# Antibody designs against ribosomal protein uL24

The target is the bacterial large ribosomal subunit protein uL24: MKKIKIKKDDQVLVIAGKDKGKKGNVIRVITSKNQAVVEGVNISTRHIKARPGVSQTGIVKGESPIHISNLLLVDPETGKSGRAYKKKLEDGSKVRMVKSGRR

The starting antibody Fv, with its heavy (H:) and light (L:) chains each numbered sequentially, is: VH: QVQLQQPGAELVKPGASVKLSCKASGYTFTDYFMHWVKQRPGRGLEWIGRIYPGDGNTKYNEKFKSKATLTVDKPSSTAYMQLSSLTSEDSAVYYCARKIYSLGYGLDYWGQGTTVTVSS VL: QAVVTQESALTTSPGETVTLTCRSSTGAVTNGYLANWVQEKPDHLFTGLIGGTSKRVPGVPARFSGSLIGNKAALTITGAQTEDEAIYFCALLHDGLWVFGGGTKLTVL

Predicted starting complex, target first:
Amino acid sequence: MKKIKIKKDDQVLVIAGKDKGKKGNVIRVITSKNQAVVEGVNISTRHIKARPGVSQTGIVKGESPIHISNLLLVDPETGKSGRAYKKKLEDGSKVRMVKSGRR
Amino acid sequence: QVQLQQPGAELVKPGASVKLSCKASGYTFTDYFMHWVKQRPGRGLEWIGRIYPGDGNTKYNEKFKSKATLTVDKPSSTAYMQLSSLTSEDSAVYYCARKIYSLGYGLDYWGQGTTVTVSS
Amino acid sequence: QAVVTQESALTTSPGETVTLTCRSSTGAVTNGYLANWVQEKPDHLFTGLIGGTSKRVPGVPARFSGSLIGNKAALTITGAQTEDEAIYFCALLHDGLWVFGGGTKLTVL
């Protein structure tokens, strides 16, 4: 299992697929599948059929998971997007940085 | 040990400009944002802007865009803020403060501030 | 544009737990606001306490903690001490622009 560098509440940029160019906040990470759920991204529609015991039916929309390979981390202070990497500081702590690859 | 060294005071005339310095030591200058903050009595703190010395990227509070210009000199590890067209409203204490370029820590080290007095 | 609001003053006693709050006019404060907490003591002695909502600056006493409570950022001092009497500022990030709150004067009696 690959180490995921995207975390809940990160701002990310979608770089492929129907939502290319969108930015959104990570709602949750699904580590076992290298996926994340991103607010406003990969909206899908499900039809929930009427059945005994089902209180909600009809067409329901929600964010579906998207693979992390389709996401870049956005630095909220600069607005730049790129791959995340970790940098060790002078006090020994590690912080996530955004590789400068965009203007 | 991390230090941000600022001059204690600047006395300037209305209409003039002043260039405030903030000399950083004890850390890698290009790894941290340098922020500038204004303090007037009873007015709290006002964020002026910040510069990333690594690439010179700046952001300004809209209120200060025509007042302040942020620059750095990497060889001397010194950040500068030039204030232009000074008025009595610019009399204040001005701080530099660093913040890691990342999603990490906050504004951890502050300079002692430079008191700017605009004489009438 | 954005306004960041803090209590103007709070009073506590040594050993008590006190919570300072920081709200934004633009909406509920999330981790993306990267809430910062800074302490000011006389004369103009500023010390960073918390960044990124909850990350304590190295060397800051463990009694200081940062969190989100309801729609606000919060600084909690668990077991306040007399030396904690100070002015506390928060700062919140709004689309790359930092906004400071007005500061909370904490009195410890």
């Amino acid at each position: 299992m690959k180490k995921i560098k995207i975390k809940k509440d990160d701002q990310v940029l979608v770089i492929a697929g129907k939502d290319k160019g969108k930015k959104g906040n990570v709602i949750r990470v699904i580590t076992s599948k290298n996926q994340a759920v991103v607010e406003g991204v990969n909206i899908s529609t499900r039809h929930i059929k009427a059945r005994p015991g089902v209180s909600q039916t009809g067409i329901v929309k929600g964010e579906s998971p998207i693979h992390i390979s389709n996401l870049l981390l956005v630095d909220p202070e600069t607005g730049k997007s790129g791959r995340a990497y970790k940098k060790k500081l002078e006090d020994g702590s590690k912080v996530r940085m955004v590789k400068s690859g965009r203007r | 040990q991390v230090q941000l060294q600022q001059p204690g005071a600047e006395l300037v005339k209305p209409g003039a400009s002043v260039k405030l310095s903030c000399k950083a030591s004890g850390y890698t200058f290009t790894d941290y944002f340098m922020h500038w903050v204004k303090q007037r009595p009873g007015r709290g703190l006002e964020w002026i802007g910040r510069i990333y010395p690594g690439d010179g990227n700046t952001k300004y509070n809209e209120k200060f865009k025509s007042k302040a210009t942020l620059t750095v000199d990497k060889p001397s590890s010194t950040a500068y803020m030039q204030l232009s067209s000074l008025t009595s409203e610019d009399s204040a204490v001005y701080y530099c403060a660093r913040k890691i370029y990342s999603l990490g820590y906050g504004l951890d080290y502050w300079g002692q501030g430079t008191t700017v007095t605009v004489s009438s | 544009q954005a306004v960041v609001t803090q209590e103007s003053a709070l009073t506590t006693s040594p050993g008590e737990t006190v919570t300072l709050t920081c709200r934004s006019s633009t909406g509920a404060v999330t981790n993306g606001y990267l809430a910062n907490w800074v302490q000011e003591k006389p004369d103009h002695l500023f010390t960073g306490l918390i960044g990124g909502t909850s990350k304590r600056v190295p060397g800051v006493p463990a009694r200081f903690s940062g969190s989100l409570i309801g729609n606000k950022a919060a600084l909690t001092i668990t077991g306040a001490q007399t030396e904690d009497e100070a002015i506390y500022f928060c700062a919140l990030l709004h689309d790359g622009l930092w906004v400071f709150g007005g500061g909370t004067k904490l009195t410890v009696l």

All structures and effects here come from computational prediction, and real binding may differ.

## The heavy-chain edge

We begin with histidine in place of H:Tyr27 and tryptophan in place of H:Asp55. This design ranks worse than the starting one. H:Tyr27 only grazes target Glu90, but H:Asp55 forms a salt bridge with Lys80 that an uncharged tryptophan cannot replace. The new pose is too uncertain to say more.

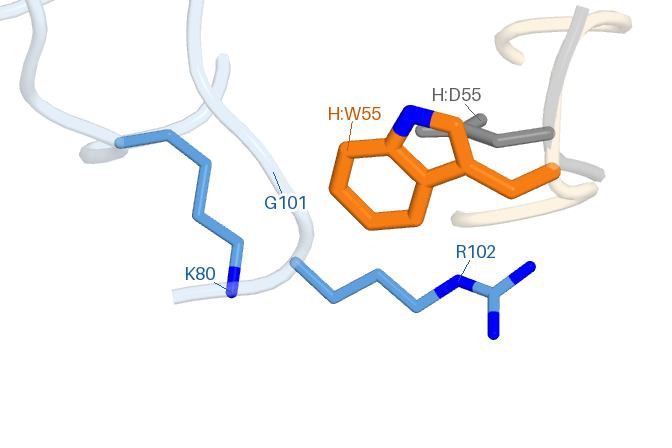
Tryptophan in place of H:Asp55 near Lys80, Gly101 and Arg102, with the old side chain gray, the new one orange and target residues blue. Throughout, dashed lines are the polar contacts of just the one model drawn; the text follows the consensus of the predictions, so the two can differ.

## The target loop from Asp75 to Gly79

Leucine in place of H:Ile100, with arginine in place of L:Gly96, is predicted to be advantageous, and this becomes the parent sequence. Where glycine hardly reaches the target, arginine lies along Glu77, Thr78 and Gly79, donating hydrogen bonds to the backbone of the first two. Leucine actually loosens the contact with Leu89, so arginine is the likelier contributor, though the mutations are not separated.

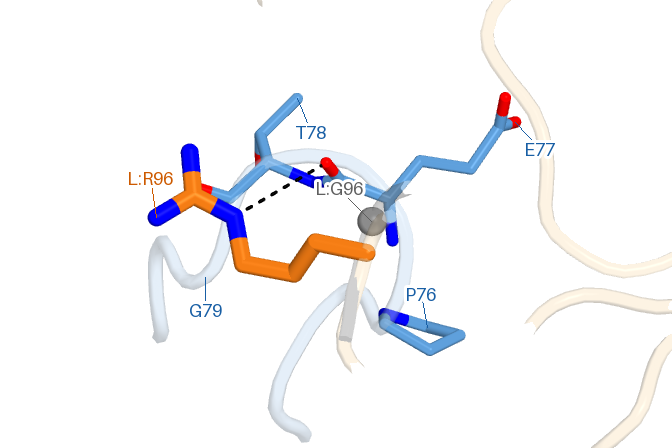
Arginine in place of L:Gly96, beside target residues Pro76 to Gly79.

With asparagine in place of L:Lys55 and tyrosine in place of L:Arg96, predicted binding is reduced. Asparagine gives up a salt bridge to target Asp91 and a hydrogen bond to Ser93. Tyrosine covers the loop and bonds to Lys23, but lacks arginine's backbone hydrogen bonds.

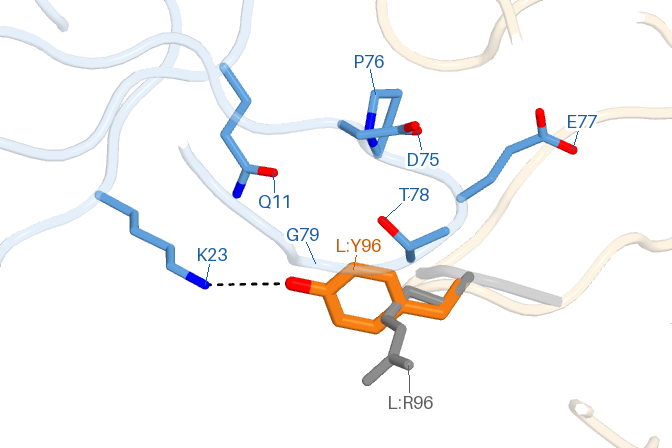
Tyrosine in place of L:Arg96, with target Lys23 and Asp75 to Gly79.

Next come leucine in place of H:Gly104 and lysine in place of L:Arg96, and the design ranks far worse. Leucine finds no lasting contact where glycine brushed target Val95 and Arg96. Lysine keeps the charge but touches only Thr78, suggesting that arginine's broad guanidinium group matters.

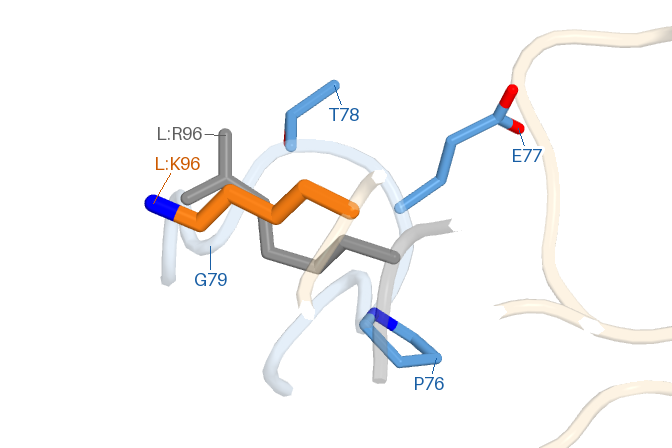
Lysine in place of L:Arg96, beside target residues Pro76 to Gly79.

Aspartate in place of H:Tyr101 and methionine in place of H:Leu103 are predicted to destabilize the complex. Aspartate leaves target Thr78 and brings a negative charge near Asp75. Methionine retains Leu73 and Arg96, but loses leucine's contacts with Pro76 and Met97 and its backbone hydrogen bond to Arg96.

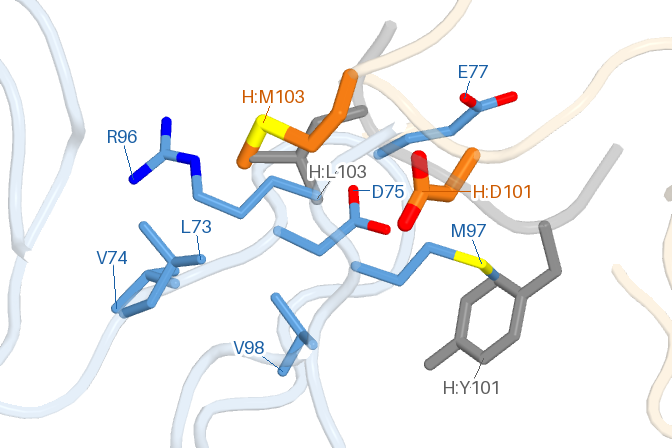
Aspartate in place of H:Tyr101 and methionine in place of H:Leu103, near target Leu73, Asp75, Arg96 and Met97.

Asparagine in place of both H:Phe33 and H:Tyr101 is expected to enhance affinity, giving a new parent sequence. The rings' packing against target Glu77, Thr78 and Met97 goes, but H:Asn101 hydrogen-bonds to Asp75, plausibly suiting this acid better than aspartate does. Nearby, H:Leu100 settles against Lys87 and Met97, and H:Ser102 bonds to the Arg96 backbone.

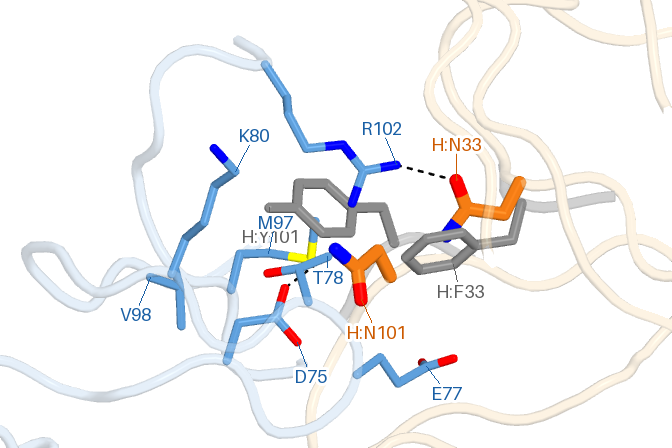
Asparagine in place of H:Phe33 and H:Tyr101, near target Asp75, Glu77, Thr78 and Met97.

Now we put tyrosine back in place of H:Asn101 and glycine in place of L:Arg96. Predicted binding is sharply reduced. Tyrosine trades the bond to target Asp75 for packing against Met97 and Arg102, while glycine leaves Glu77 to Gly79 without arginine's cover.

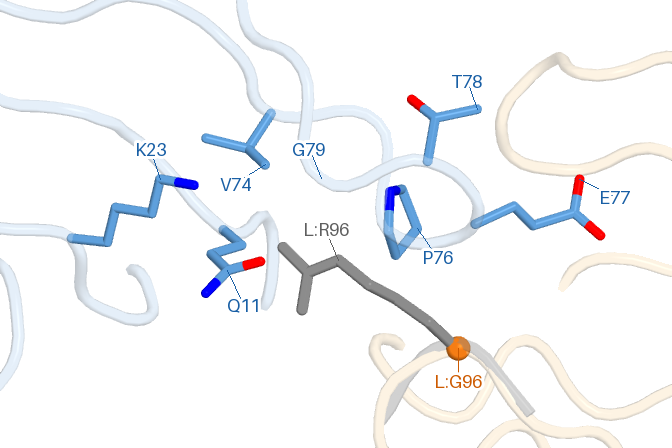
Glycine in place of L:Arg96, with target Lys23 and Pro76 to Gly79.

## The strands bearing Lys87 and Met97

Isoleucine in place of H:Leu100, with histidine in place of L:Trp98, is predicted to be very damaging. Isoleucine contacts target Leu89 and Val95 instead of Lys87 and Met97, and H:Asn101 and H:Ser102 lose their hydrogen bonds. The smaller histidine still bonds to Glu77 but no longer packs against it.

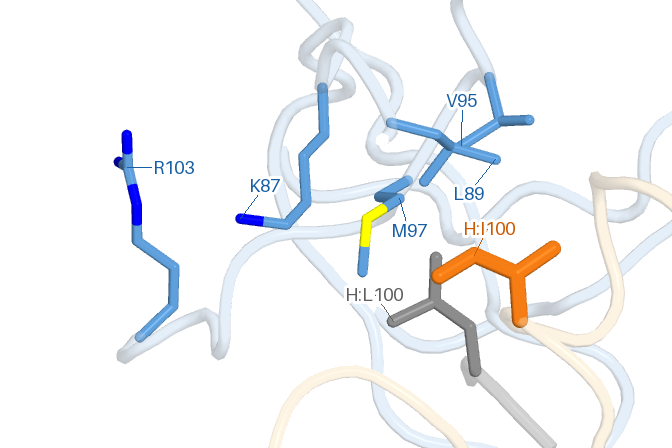
Isoleucine in place of H:Leu100, among target Lys87, Leu89, Val95 and Met97.

The design with phenylalanine in place of H:Leu100 and alanine in place of H:Ser102 ranks worse. The ring extends leucine's contacts to target Leu89 and Val95, yet alanine has no hydroxyl for the Arg96 backbone, and the bond to Asp75 disappears. Extra packing apparently does not compensate.

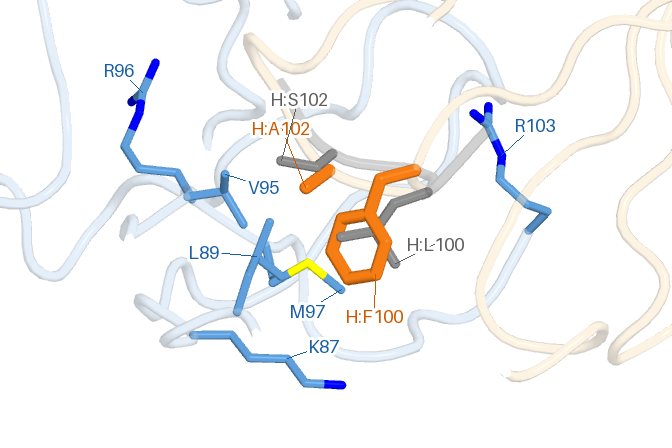
Phenylalanine in place of H:Leu100 and alanine in place of H:Ser102, near target Lys87, Leu89 and Val95 to Met97.

Phenylalanine in place of H:Asn101 and isoleucine in place of L:Pro58 are predicted to be tolerated, with no clear gain, so the parent sequence stays. Isoleucine meets target Leu89, Glu90 and Asp91, just as proline does. Phenylalanine abandons Asp75 to rest against Arg102 and Arg103, so that hydrogen bond seems replaceable.

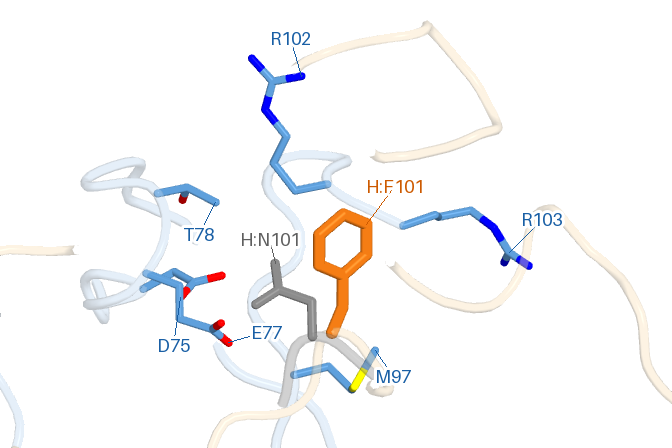
Phenylalanine in place of H:Asn101, with target Asp75, Arg102 and Arg103.

Tyrosine in place of H:Leu100, together with leucine in place of H:Tyr109, is expected to reduce affinity greatly. Position 109 loses only a faint touch on target Glu90. H:Tyr100 packs widely and bonds to Lys87, but hydrogen bonds to Asp75, Ser93 and Arg96 vanish elsewhere, perhaps because the ring displaces its neighbors.

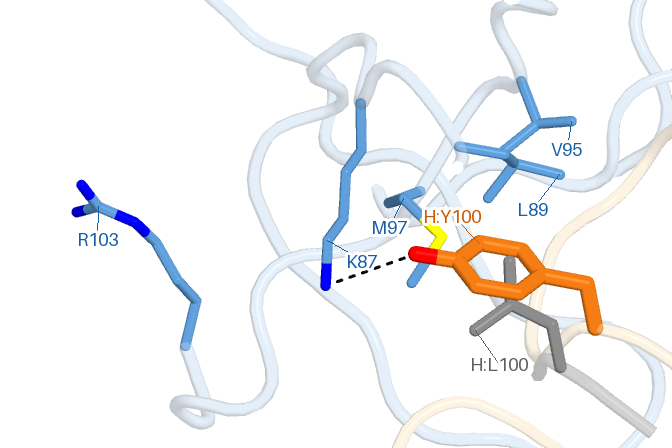
Tyrosine in place of H:Leu100, among target Lys87, Leu89, Val95 and Met97.

With tyrosine in place of H:Asp31 and isoleucine in place of H:Leu100, the ranking is much worse. Both side chains at 31 merely skim the target. Isoleucine again exchanges Lys87 for Leu89 and Val95, and the bonds from H:Ser102 and L:Lys55 are lost. Branching next to the backbone may fit this loop poorly.

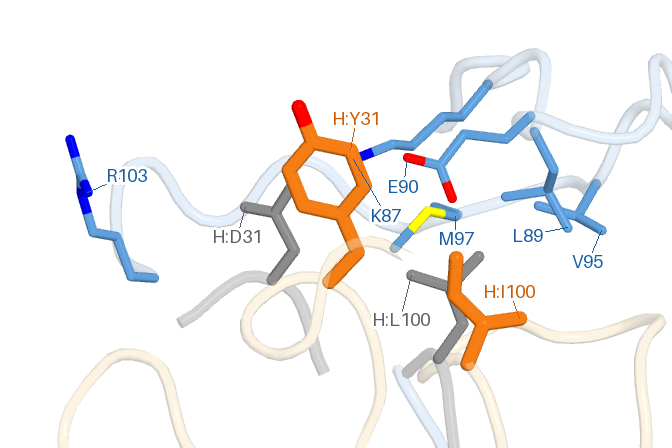
Tyrosine in place of H:Asp31 and isoleucine in place of H:Leu100, near target Lys87, Leu89, Glu90 and Val95.

## Around Pro76 and Val95

Aspartate in place of H:Asn33 and phenylalanine in place of L:Leu93 are predicted to destabilize the complex severely. Where asparagine makes no regular contact, aspartate gains a salt bridge to target Arg102 but sits near the like-charged Glu77. Phenylalanine loses leucine's hold on Pro76, and light-chain contacts with Asp9 thin out.

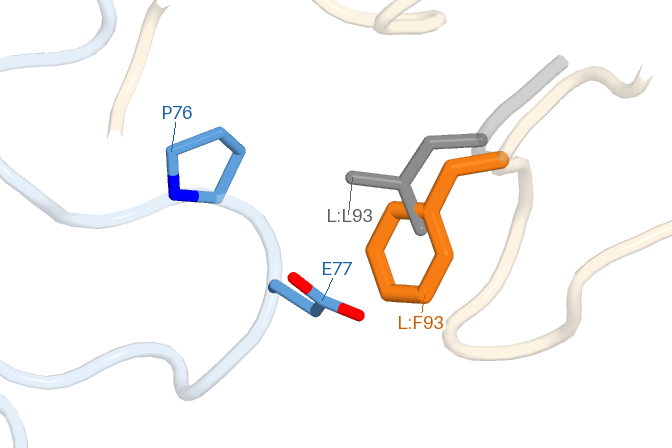
Phenylalanine in place of L:Leu93, beside target Pro76 and Glu77.

For asparagine in place of H:Leu103 and leucine in place of L:Thr30, predicted binding is greatly reduced. Polar asparagine bonds to the target's Arg96 backbone but leaves the nonpolar Leu73 and Pro76, while L:Leu30 loses threonine's contact with Asp9. The pose shifts, possibly for want of a hydrophobic anchor.

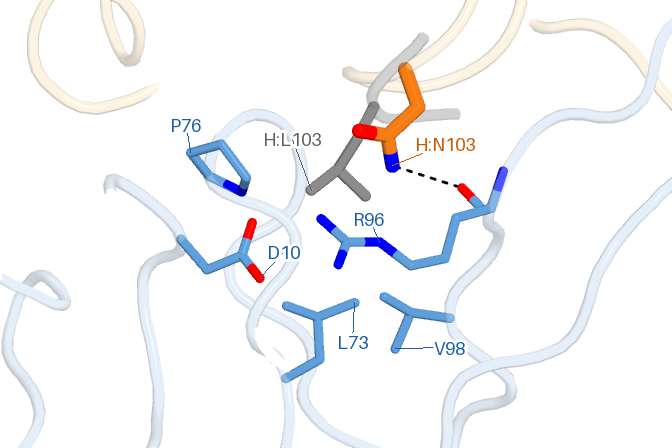
Asparagine in place of H:Leu103, with target Leu73, Pro76 and Arg96.

We return to asparagine in place of L:Lys55 and tyrosine in place of L:Arg96, now in the current parent sequence. Again the pair ranks worse. Asparagine loses target Ser93 and Val95. Tyrosine keeps the loop covered and removes a like charge near Lys23, so the loss may lie more with position 55.

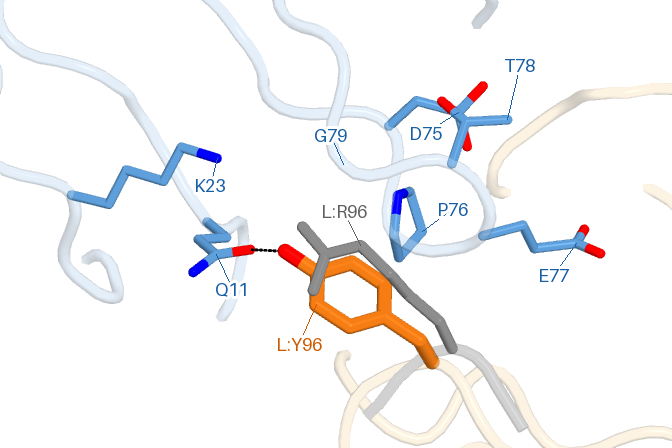
Tyrosine in place of L:Arg96, near target Lys23 and Asp75 to Gly79.

Serine in place of H:Tyr105, with histidine in place of L:Leu34, is predicted to stabilize the complex and is carried forward. Serine gives up packing against target Leu89 and Val95, histidine meets Pro76 as leucine does, and H:Ser102 loses its bond to Arg96. These contacts do not explain the gain.

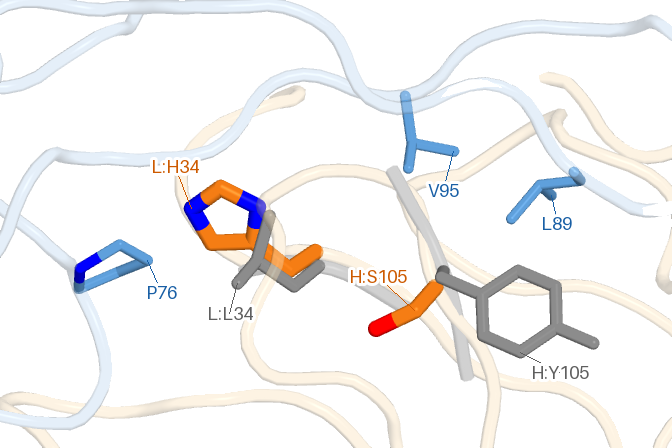
Serine in place of H:Tyr105 and histidine in place of L:Leu34, with target Pro76, Leu89 and Val95.

## What the target wants

That design is the best overall, ranking far better than the start, with a confidently predicted interface: VH: QVQLQQPGAELVKPGASVKLSCKASGYTFTDYNMHWVKQRPGRGLEWIGRIYPGDGNTKYNEKFKSKATLTVDKPSSTAYMQLSSLTSEDSAVYYCARKLNSLGSGLDYWGQGTTVTVSS VL: QAVVTQESALTTSPGETVTLTCRSSTGAVTNGYHANWVQEKPDHLFTGLIGGTSKRVPGVPARFSGSLIGNKAALTITGAQTEDEAIYFCALLHDRLWVFGGGTKLTVL

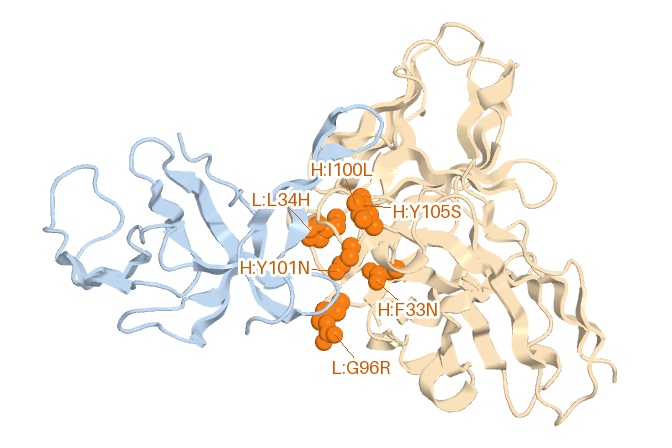
The whole final complex, with the target pale blue, the binder pale orange and mutated side chains as orange spheres.

The predictions favor a firm grip on the target's loop from Pro76 to Thr78. Arginine at L:96 packs along it and bonds to its backbone, while H:Lys99 and L:Trp98 give Glu77 a countercharge and a hydrogen-bonding ring. Leucine at L:93 and histidine at L:34 meet Pro76.

On the strands, they favor leucine at H:100 against Lys87 and Met97, and at H:103 against Leu73 and neighboring Pro76. H:101 takes a neutral hydrogen-bond donor for Asp75, though phenylalanine appears tolerated. H:Ser102 and L:Lys55 flank Val95, with the lysine bonding to Ser93, and L:Thr30 and L:Asn31 hold Asp9. Small polar residues suffice at H:33 and H:105.

The models disfavor acids near Asp75 or Glu77, aromatic rings or isoleucine at H:100, and replacing H:Leu103 or L:Arg96. Since every mutation is tested with a partner, these preferences remain inferences.